# Designing an antibody against a Bacillus HPr protein

Target, the HPr family phosphocarrier protein of Bacillus mesophilus: MKSGRINAKDMVTIVQTANNFKSSIVLHVENKIVDVKSFLGLTVSLLSKSSPYKLEVHGDDEEVAKKEMKEAFKEYGIEVEV

Starting Fv, with heavy (HC) and light (LC) chains each numbered sequentially: VH: QVQLVQSGAEVKKPGSSVKVSCKASGGTFRDTYVSWVRQAPGQGLEWMGWIVPTLNMPNYAQKFQGRVIITADESSNTAYMELNSLKSEDTAVYYCAKQEFGIYYDSDGNPEYYPPIWGQGTMVTVSS VL: DIVLTQTPLSLPVSLGDQASISCRSSQSLSSRYGNTKLHWYLQKPGQSPKLLIYKVSNRASGVPDRFSGSGSGTDFTLKISRVEAEDLGVYFCSQETILAEYTFGAGTKLELK

In silico complex, binder last:
Amino acid sequence: MKSGRINAKDMVTIVQTANNFKSSIVLHVENKIVDVKSFLGLTVSLLSKSSPYKLEVHGDDEEVAKKEMKEAFKEYGIEVEV
Amino acid sequence: QVQLVQSGAEVKKPGSSVKVSCKASGGTFRDTYVSWVRQAPGQGLEWMGWIVPTLNMPNYAQKFQGRVIITADESSNTAYMELNSLKSEDTAVYYCAKQEFGIYYDSDGNPEYYPPIWGQGTMVTVSS
Amino acid sequence: DIVLTQTPLSLPVSLGDQASISCRSSQSLSSRYGNTKLHWYLQKPGQSPKLLIYKVSNRASGVPDRFSGSGSGTDFTLKISRVEAEDLGVYFCSQETILAEYTFGAGTKLELK
Repeated sequence: MKSGRINAKDMVTIVQTANNFKSSIVLHVENKIVDVKSFLGLTVSLLSKSSPYKLEVHGDDEEVAKKEMKEAFKEYGIEVEV
Repeated sequence: QVQLVQSGAEVKKPGSSVKVSCKASGGTFRDTYVSWVRQAPGQGLEWMGWIVPTLNMPNYAQKFQGRVIITADESSNTAYMELNSLKSEDTAVYYCAKQEFGIYYDSDGNPEYYPPIWGQGTMVTVSS
Repeated sequence: DIVLTQTPLSLPVSLGDQASISCRSSQSLSSRYGNTKLHWYLQKPGQSPKLLIYKVSNRASGVPDRFSGSGSGTDFTLKISRVEAEDLGVYFCSQETILAEYTFGAGTKLELK
């Protein structure tokens, strides 16, 4: 992941976006599964671990959530598989 | 299993400092954060701050900003809380607590969060 | 800053009673769709606090189903359907900000009449 810089402040925005959805939203990174609605878990994962990042979304609004979350990560140069 | 073992009780004079240690045995600080919470005698719980050891990234409660220093040594699996300029109202039991990030799926396929693990507490008495 | 007000501060019960403990926040803890970070802990005498309920209504692993949590906005409740001797102690609610910063209520002592 080299196209942009991640910092902790950017993660607040991603977490806030995730909290707009009813669906569960988790990120698979290395051998860890992290709740994207959790600032500390997400921040540590993206600052200390390497791609690939796989997004897993389940719930009534999952299709909207998948689309918006993929775009939210992309705004900070983070590519996630869905 | 994983335990957090804290340093022993301390008696301090006003104006001095205290540094409490919190060592993880049977586990590591990888993928965790460590919180510090105190409880004055007969009182409720008061959050002081946390640290993410792998990033050396602390966060302090506003009340303690400028007086508290939270550090960690990942290689020794030990976290530390130092409180400066002690006053009698700092008399309390000081707890560390460790929270692992992430979730796991149980045998039924349901997501679960790791429970926090607490140290035994360290009594700090500030008296002249 | 958020203030959590627990009522009652002392709750005398007989074993087998239903118990209900209230936690009220000075500000809404609203989060869209189930991520309200309001938690409940039990502290028995001489012990560290133990998590009972996280995010309003989710029981922590190993917590009996006689414990339930509910609420939204500013008003939250912990219920014990049938109090057992092991349930005695001090109950705290807490809230967690998006940055994992915590505030605790003053506690409710559940004790025998």

All structures and binding effects here were computed rather than measured, and may be mistaken.

## Design 1: HC I103Y and LC S31R

With HC I103Y and LC S31R, the antibody was predicted to bind worse. In CDR-H3, the tyrosine kept isoleucine's packing and backbone hydrogen bond with target I33. The CDR-L1 arginine added a hydrogen bond to target N19, but LC N35 lost its own bond there, and HC Y113 lost one to target D35. The bulkier ring may have unsettled its neighbors.

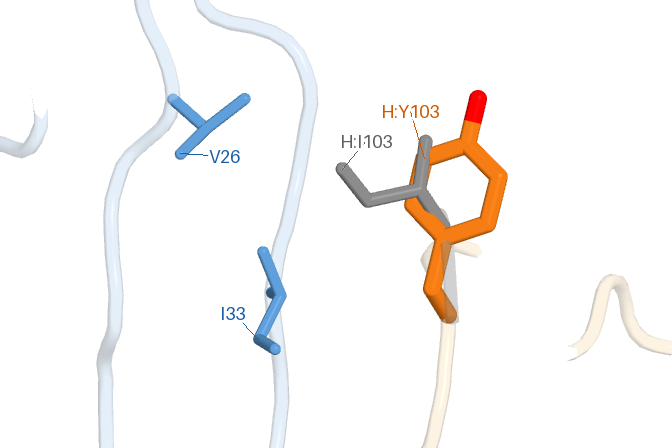
HC I103Y beside target V26 and I33, with the old side chain gray, the new one orange and target residues blue. Dashes in these pictures mark polar contacts in a single prediction; only those that persist from model to model count as bonds in the text.

## Design 2: HC G102P and LC N35I

Predicted affinity fell sharply with HC G102P and LC N35I. Like glycine, proline only grazed the target, while isoleucine could not make asparagine's hydrogen bond to target N19. Salt bridges from HC D31 to target K49 and HC E100 to target K32 also vanished. Proline's rigid backbone may have distorted CDR-H3, though either substitution could have been responsible.

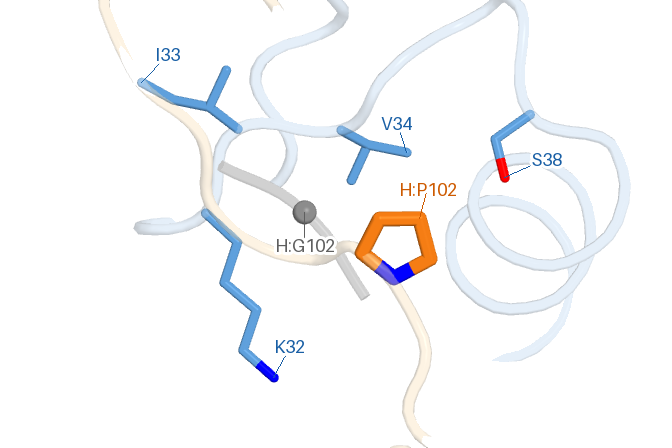
HC G102P with target K32, I33, V34 and S38.

## Design 3: HC V52R

HC V52R was predicted to bind far worse. The CDR-H2 valine had rested against V44 on a target helix. With arginine, no reliable pose emerged, so its contacts were unknown. A long, charged side chain probably suited this nonpolar surface poorly.

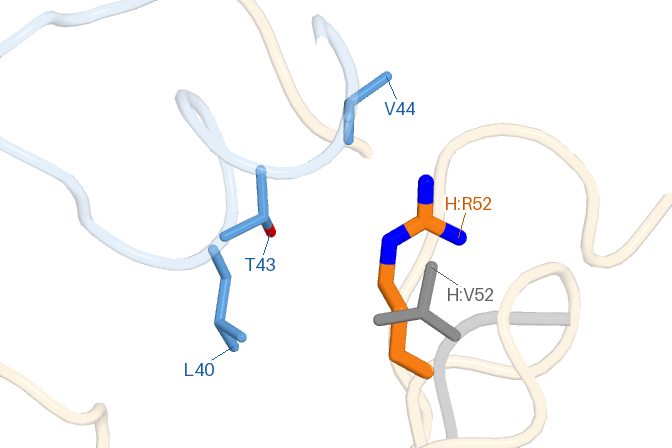
HC V52R with target L40, T43 and V44.

## Design 4: LC S31R

LC S31R alone left predicted affinity essentially unchanged, and was not kept. Neither serine nor arginine made a lasting contact with the target. This pointed to HC I103Y as the likelier cause of the decline in design 1.

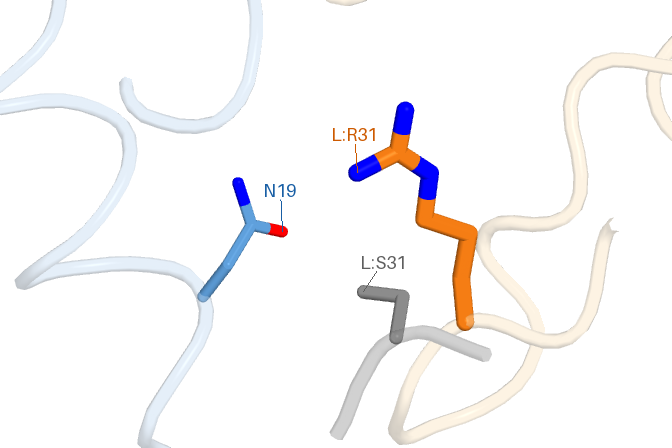
LC S31R near target N19.

## Design 5: HC F101L and HC I103V

Combining HC F101L and HC I103V raised predicted affinity, and this design became the current lead. Leucine covered target L40, G41 and V44 as phenylalanine had, though without the backbone hydrogen bond to target K32. Valine retained the packing and backbone bond with target I33 and added contact with V34.

Nearby, HC D31 replaced HC E100 as the salt-bridge partner of target K32, and HC Y105 gained hydrogen bonds to target H28 and E56. Smaller hydrophobic side chains may have let CDR-H3 settle more closely, but neither substitution was tested alone.

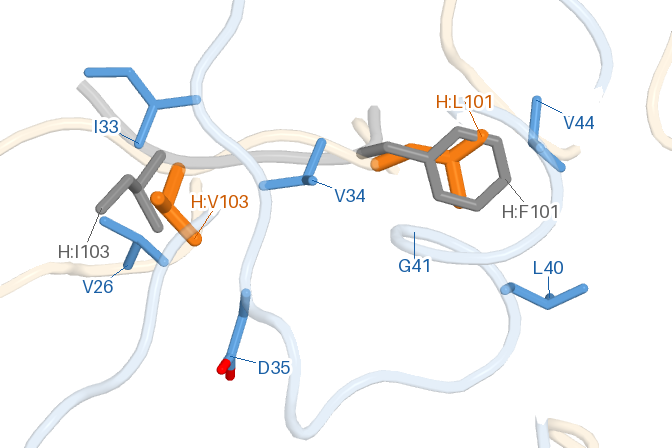
HC F101L and I103V with target V26, I33, V34, D35, L40, G41 and V44.

## Design 6: HC Y105L and LC R32S

The design carrying HC Y105L and LC R32S was predicted to bind better and took over as the current lead. Leucine gave up tyrosine's hydrogen bonds to target H28 and E56, but touched V26 as well as I33 on the target's strands. LC R32 had only brushed target N19 and N20, and serine made no consistent contact.

HC G109 gained a backbone hydrogen bond to target S24, while HC D31 lost its bridge to K32. Hydrophobic packing may have outweighed the lost polar bonds, although removing the arginine could also have helped.

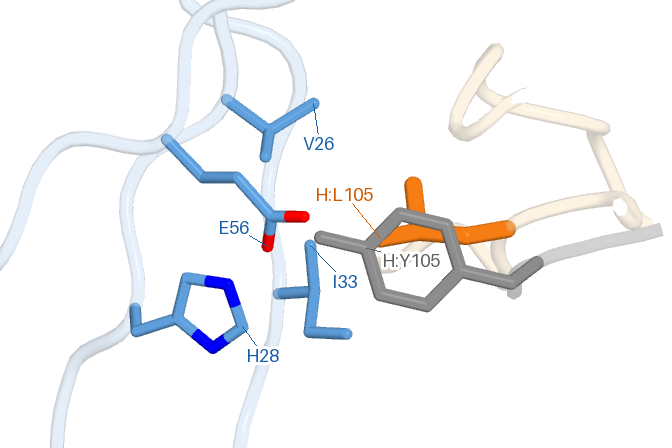
HC Y105L with target V26, H28, I33 and E56.

## Design 7: HC V103L and HC N110T

HC V103L with HC N110T was predicted to bind about as well as the current lead, which stayed in place. Leucine preserved valine's contacts and also reached target V26 and D35, but HC L105 and P111 lost V26, so packing seemed merely redistributed. At HC 110, threonine lost asparagine's faint contact with target S24.

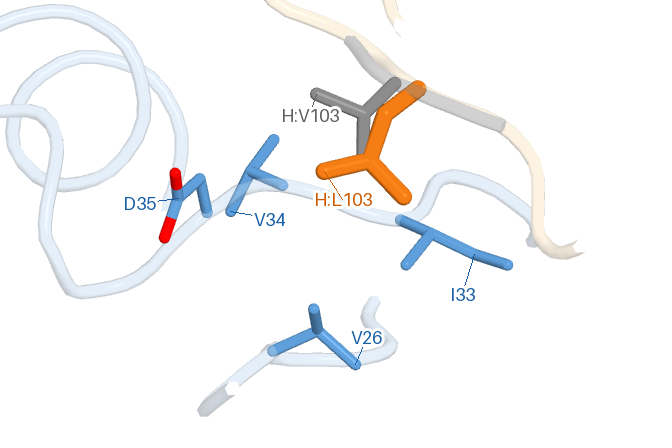
HC V103L with target V26, I33, V34 and D35.

## Design 8: HC G102L

Predicted affinity rose with HC G102L, which was carried forward in the current lead. Glycine had skimmed target I33 and V34, whereas leucine lay against target K32, whose salt bridge to HC D31 returned. Lysine has a hydrocarbon stem beneath its charged tip, so leucine plausibly covered the stem while aspartate paired with the charge. HC L55 lost contact with target V44, but the net change was favorable.

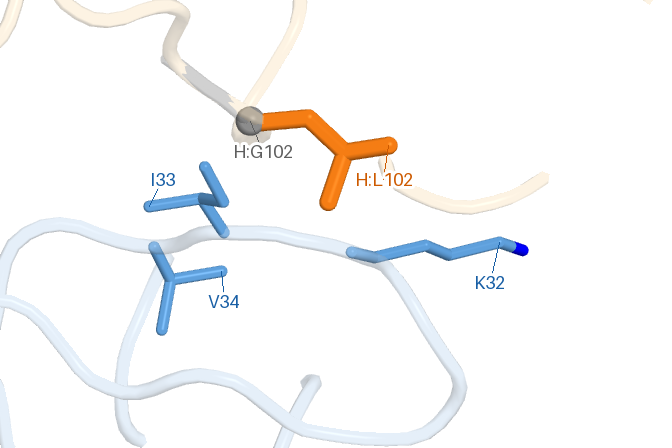
HC G102L with target K32, I33 and V34.

## Design 9: HC Y113F and LC Y33L

Together, HC Y113F and LC Y33L lowered predicted affinity. Lacking a hydroxyl, the CDR-H3 phenylalanine lost the hydrogen bond to target D35, along with the packing there. In CDR-L1, tyrosine had spread across target N20, F21 and K22, whereas leucine only brushed N19 and N20. Either loss could have explained the result.

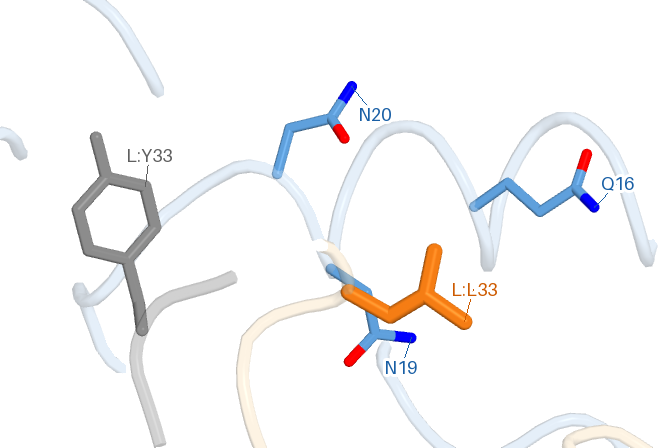
LC Y33L with target Q16, N19 and N20, the old binder overlaid on the new pose.

## Design 10: HC Y33F and HC G109S

HC Y33F plus HC G109S was predicted to bind worse. The CDR-H1 ring met target L40 with or without its hydroxyl, and serine lost glycine's slight contact with target S24 and H58. Packing around target V34 and V44 passed between binder residues, and HC M57 left target T43. These shifts offered no clear explanation.

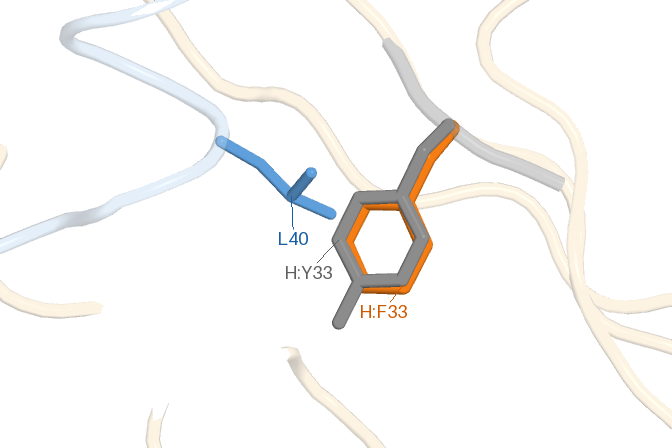
HC Y33F beside target L40.

## Design 11: LC I98T and LC L99R

Predicted affinity dropped with the CDR-L3 substitutions LC I98T and LC L99R. Threonine still touched target V15 and arginine still touched target F39, but both put polar groups against nonpolar partners, probably at a cost in shedding water. HC D31 also lost its salt bridge to target K49.

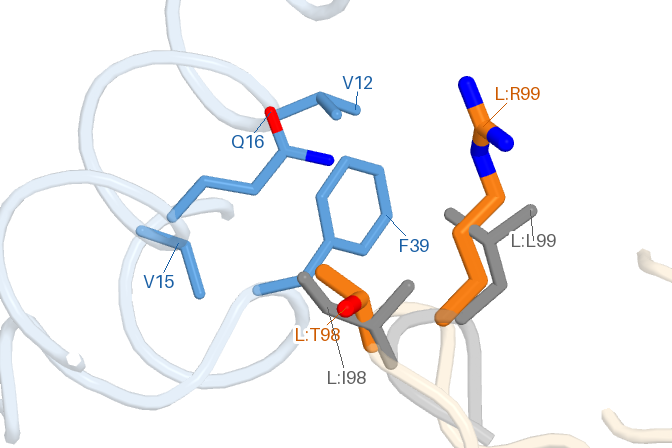
LC I98T and L99R with target V12, V15, Q16 and F39.

## Design 12: HC L105T and LC Y33I

The pairing of HC L105T and LC Y33I was predicted to bind much worse. Threonine kept target I33 but no longer reached V26. Isoleucine retained only K22 from the target's N20, F21 and K22 patch, and the bridge between HC D31 and target K49 disappeared. Shrinking both side chains probably left too little surface covered.

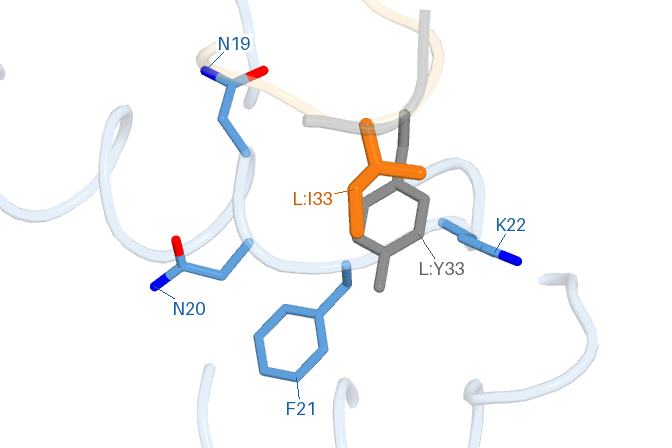
LC Y33I with target N19, N20, F21 and K22.

## Design 13: HC P111V and LC Y33F

HC P111V and LC Y33F made little difference to predicted affinity. Valine only grazed target V26, where proline had packed, and HC L105 traded target I33 for E56. Phenylalanine preserved tyrosine's contacts with target N20, F21 and K22, suggesting that the ring mattered more than the hydroxyl.

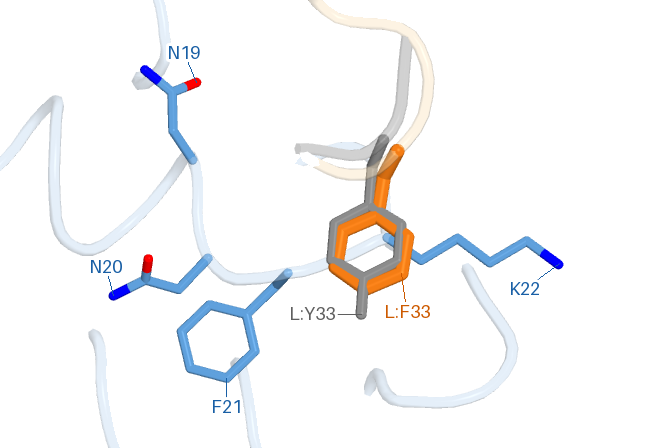
LC Y33F with target N19, N20, F21 and K22.

## Design 14: HC L101F and HC L102G

Restoring the starting residues through HC L101F and HC L102G made predicted affinity fall. Phenylalanine covered target L40, G41 and V44 just as leucine had, but glycine gave up the packing against target K32. That loss mirrored design 8 and could have sufficed, so the preference at HC 101 remained unresolved.

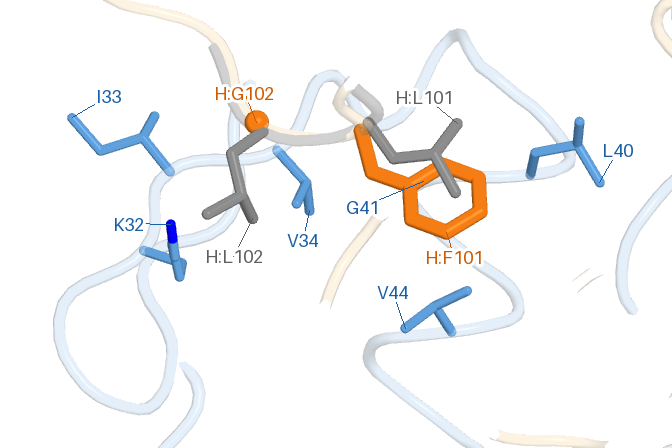
HC L101F and L102G with target K32, I33, V34, L40, G41 and V44.

## Design 15: LC S32G and LC Y33F

With LC S32G and LC Y33F, predicted affinity held steady. Serine had only skimmed target N19, so glycine sacrificed little. Phenylalanine again maintained the contacts with target N20, F21 and K22.

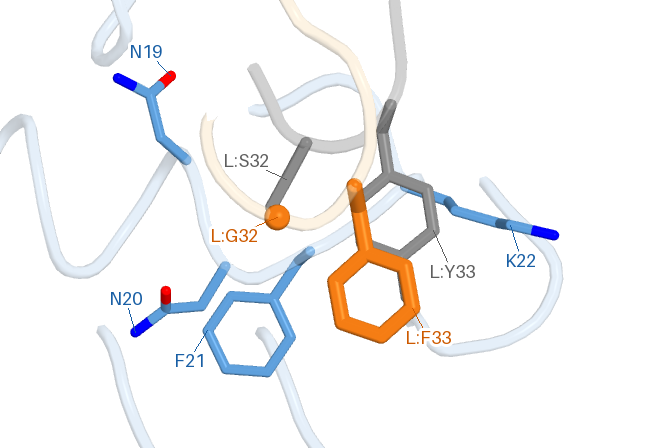
LC S32G and Y33F with target N19, N20, F21 and K22.

## Design 16: LC Y33F and LC I98F

LC Y33F combined with LC I98F was predicted to bind worse. LC F98 reached target V12 and F39 in addition to isoleucine's partner V15, yet LC F33 slipped off target N20, F21 and K22. LC A100 also lost target L40, and HC D31 lost target K49. Since LC Y33F had been tolerated in designs 13 and 15, the bulkier residue at LC 98 probably shifted the pose.

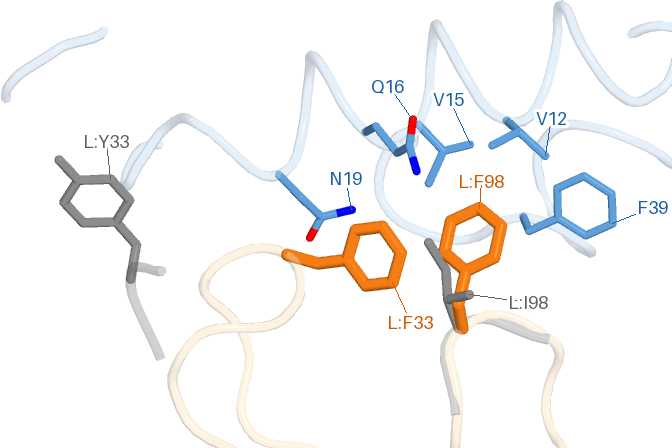
LC Y33F and I98F with target V12, V15, Q16, N19 and F39, the old binder overlaid on the new pose.

## Design 17: HC Y113G

Predicted affinity declined with HC Y113G. Glycine supplied neither tyrosine's hydrogen bond to target D35 nor its packing there. This single substitution supported a role for the tyrosine, without separating the hydroxyl's contribution from the ring's.

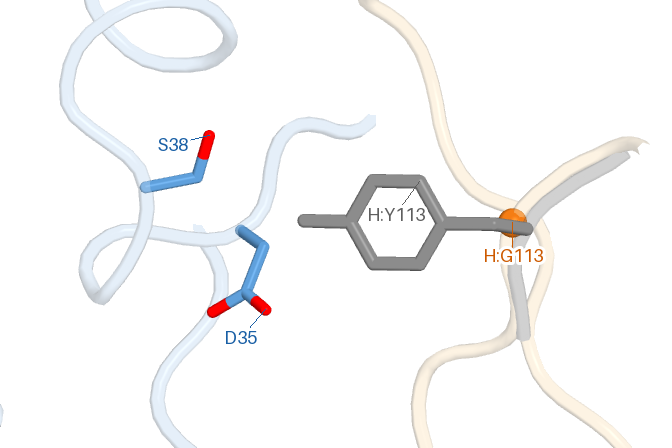
HC Y113G with target D35 and S38.

## Design 18: HC R30E

HC R30E was predicted to bind much like the current lead and was not adopted. The CDR-H1 arginine had lightly touched target K32, and glutamate formed a salt bridge with it. That lysine was already paired with HC D31, so another acidic partner perhaps had little to add.

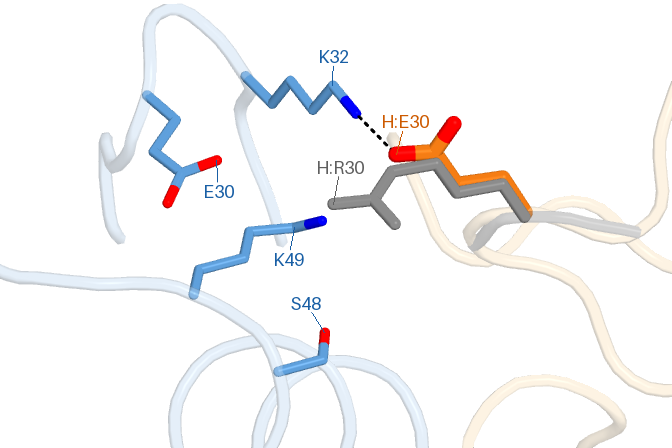
HC R30E with target E30, K32, S48 and K49.

## The final design

Design 8 was the best overall, carrying HC F101L, G102L, I103V and Y105L with LC R32S. It was predicted to bind far better than the starting antibody, with a confidently modelled interface.

Its sequence: VH: QVQLVQSGAEVKKPGSSVKVSCKASGGTFRDTYVSWVRQAPGQGLEWMGWIVPTLNMPNYAQKFQGRVIITADESSNTAYMELNSLKSEDTAVYYCAKQELLVYLDSDGNPEYYPPIWGQGTMVTVSS VL: DIVLTQTPLSLPVSLGDQASISCRSSQSLSSSYGNTKLHWYLQKPGQSPKLLIYKVSNRASGVPDRFSGSGSGTDFTLKISRVEAEDLGVYFCSQETILAEYTFGAGTKLELK

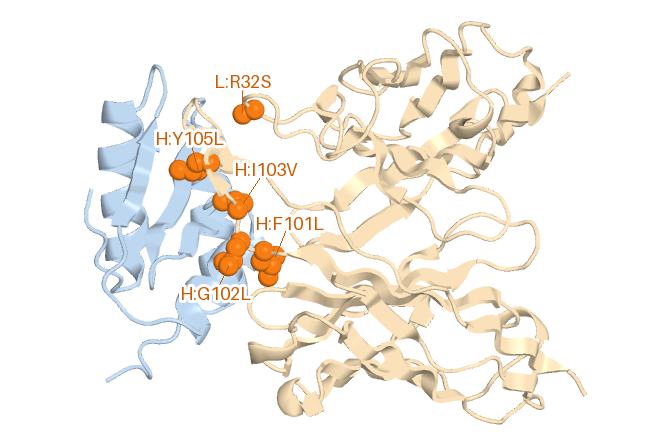
The final complex, with the target pale blue, the binder pale orange and side chains that differ from the start as orange spheres.

## What the target wants from a binder

The predictions favored aliphatic side chains along CDR-H3: leucine at HC 101 against target L40, G41 and V44, leucine at HC 102 against K32, valine or leucine at HC 103 with its backbone bonded to I33, and leucine at HC 105 against V26 and I33. Of these, only the benefit of HC L102 was isolated.

Around that core, the favored design kept HC D31 paired with target K32 and K49, HC Y113 bonded to target D35, and LC N35 bonded to target N19. LC 33 appeared to need an aromatic ring, either tyrosine or phenylalanine, against target N20, F21 and K22. Medium-sized hydrophobic residues at LC 98 and 99 suited target V15 and F39.

The predictions most clearly disfavored arginine at HC 52 and glycine at HC 113. Paired substitutions also argued, less directly, against proline at HC 102, aromatic bulk at HC 103 or LC 98, threonine at HC 105, and polar residues at LC 98 and 99. Extra contacts alone did not reliably raise predicted affinity, especially when neighboring residues lost theirs.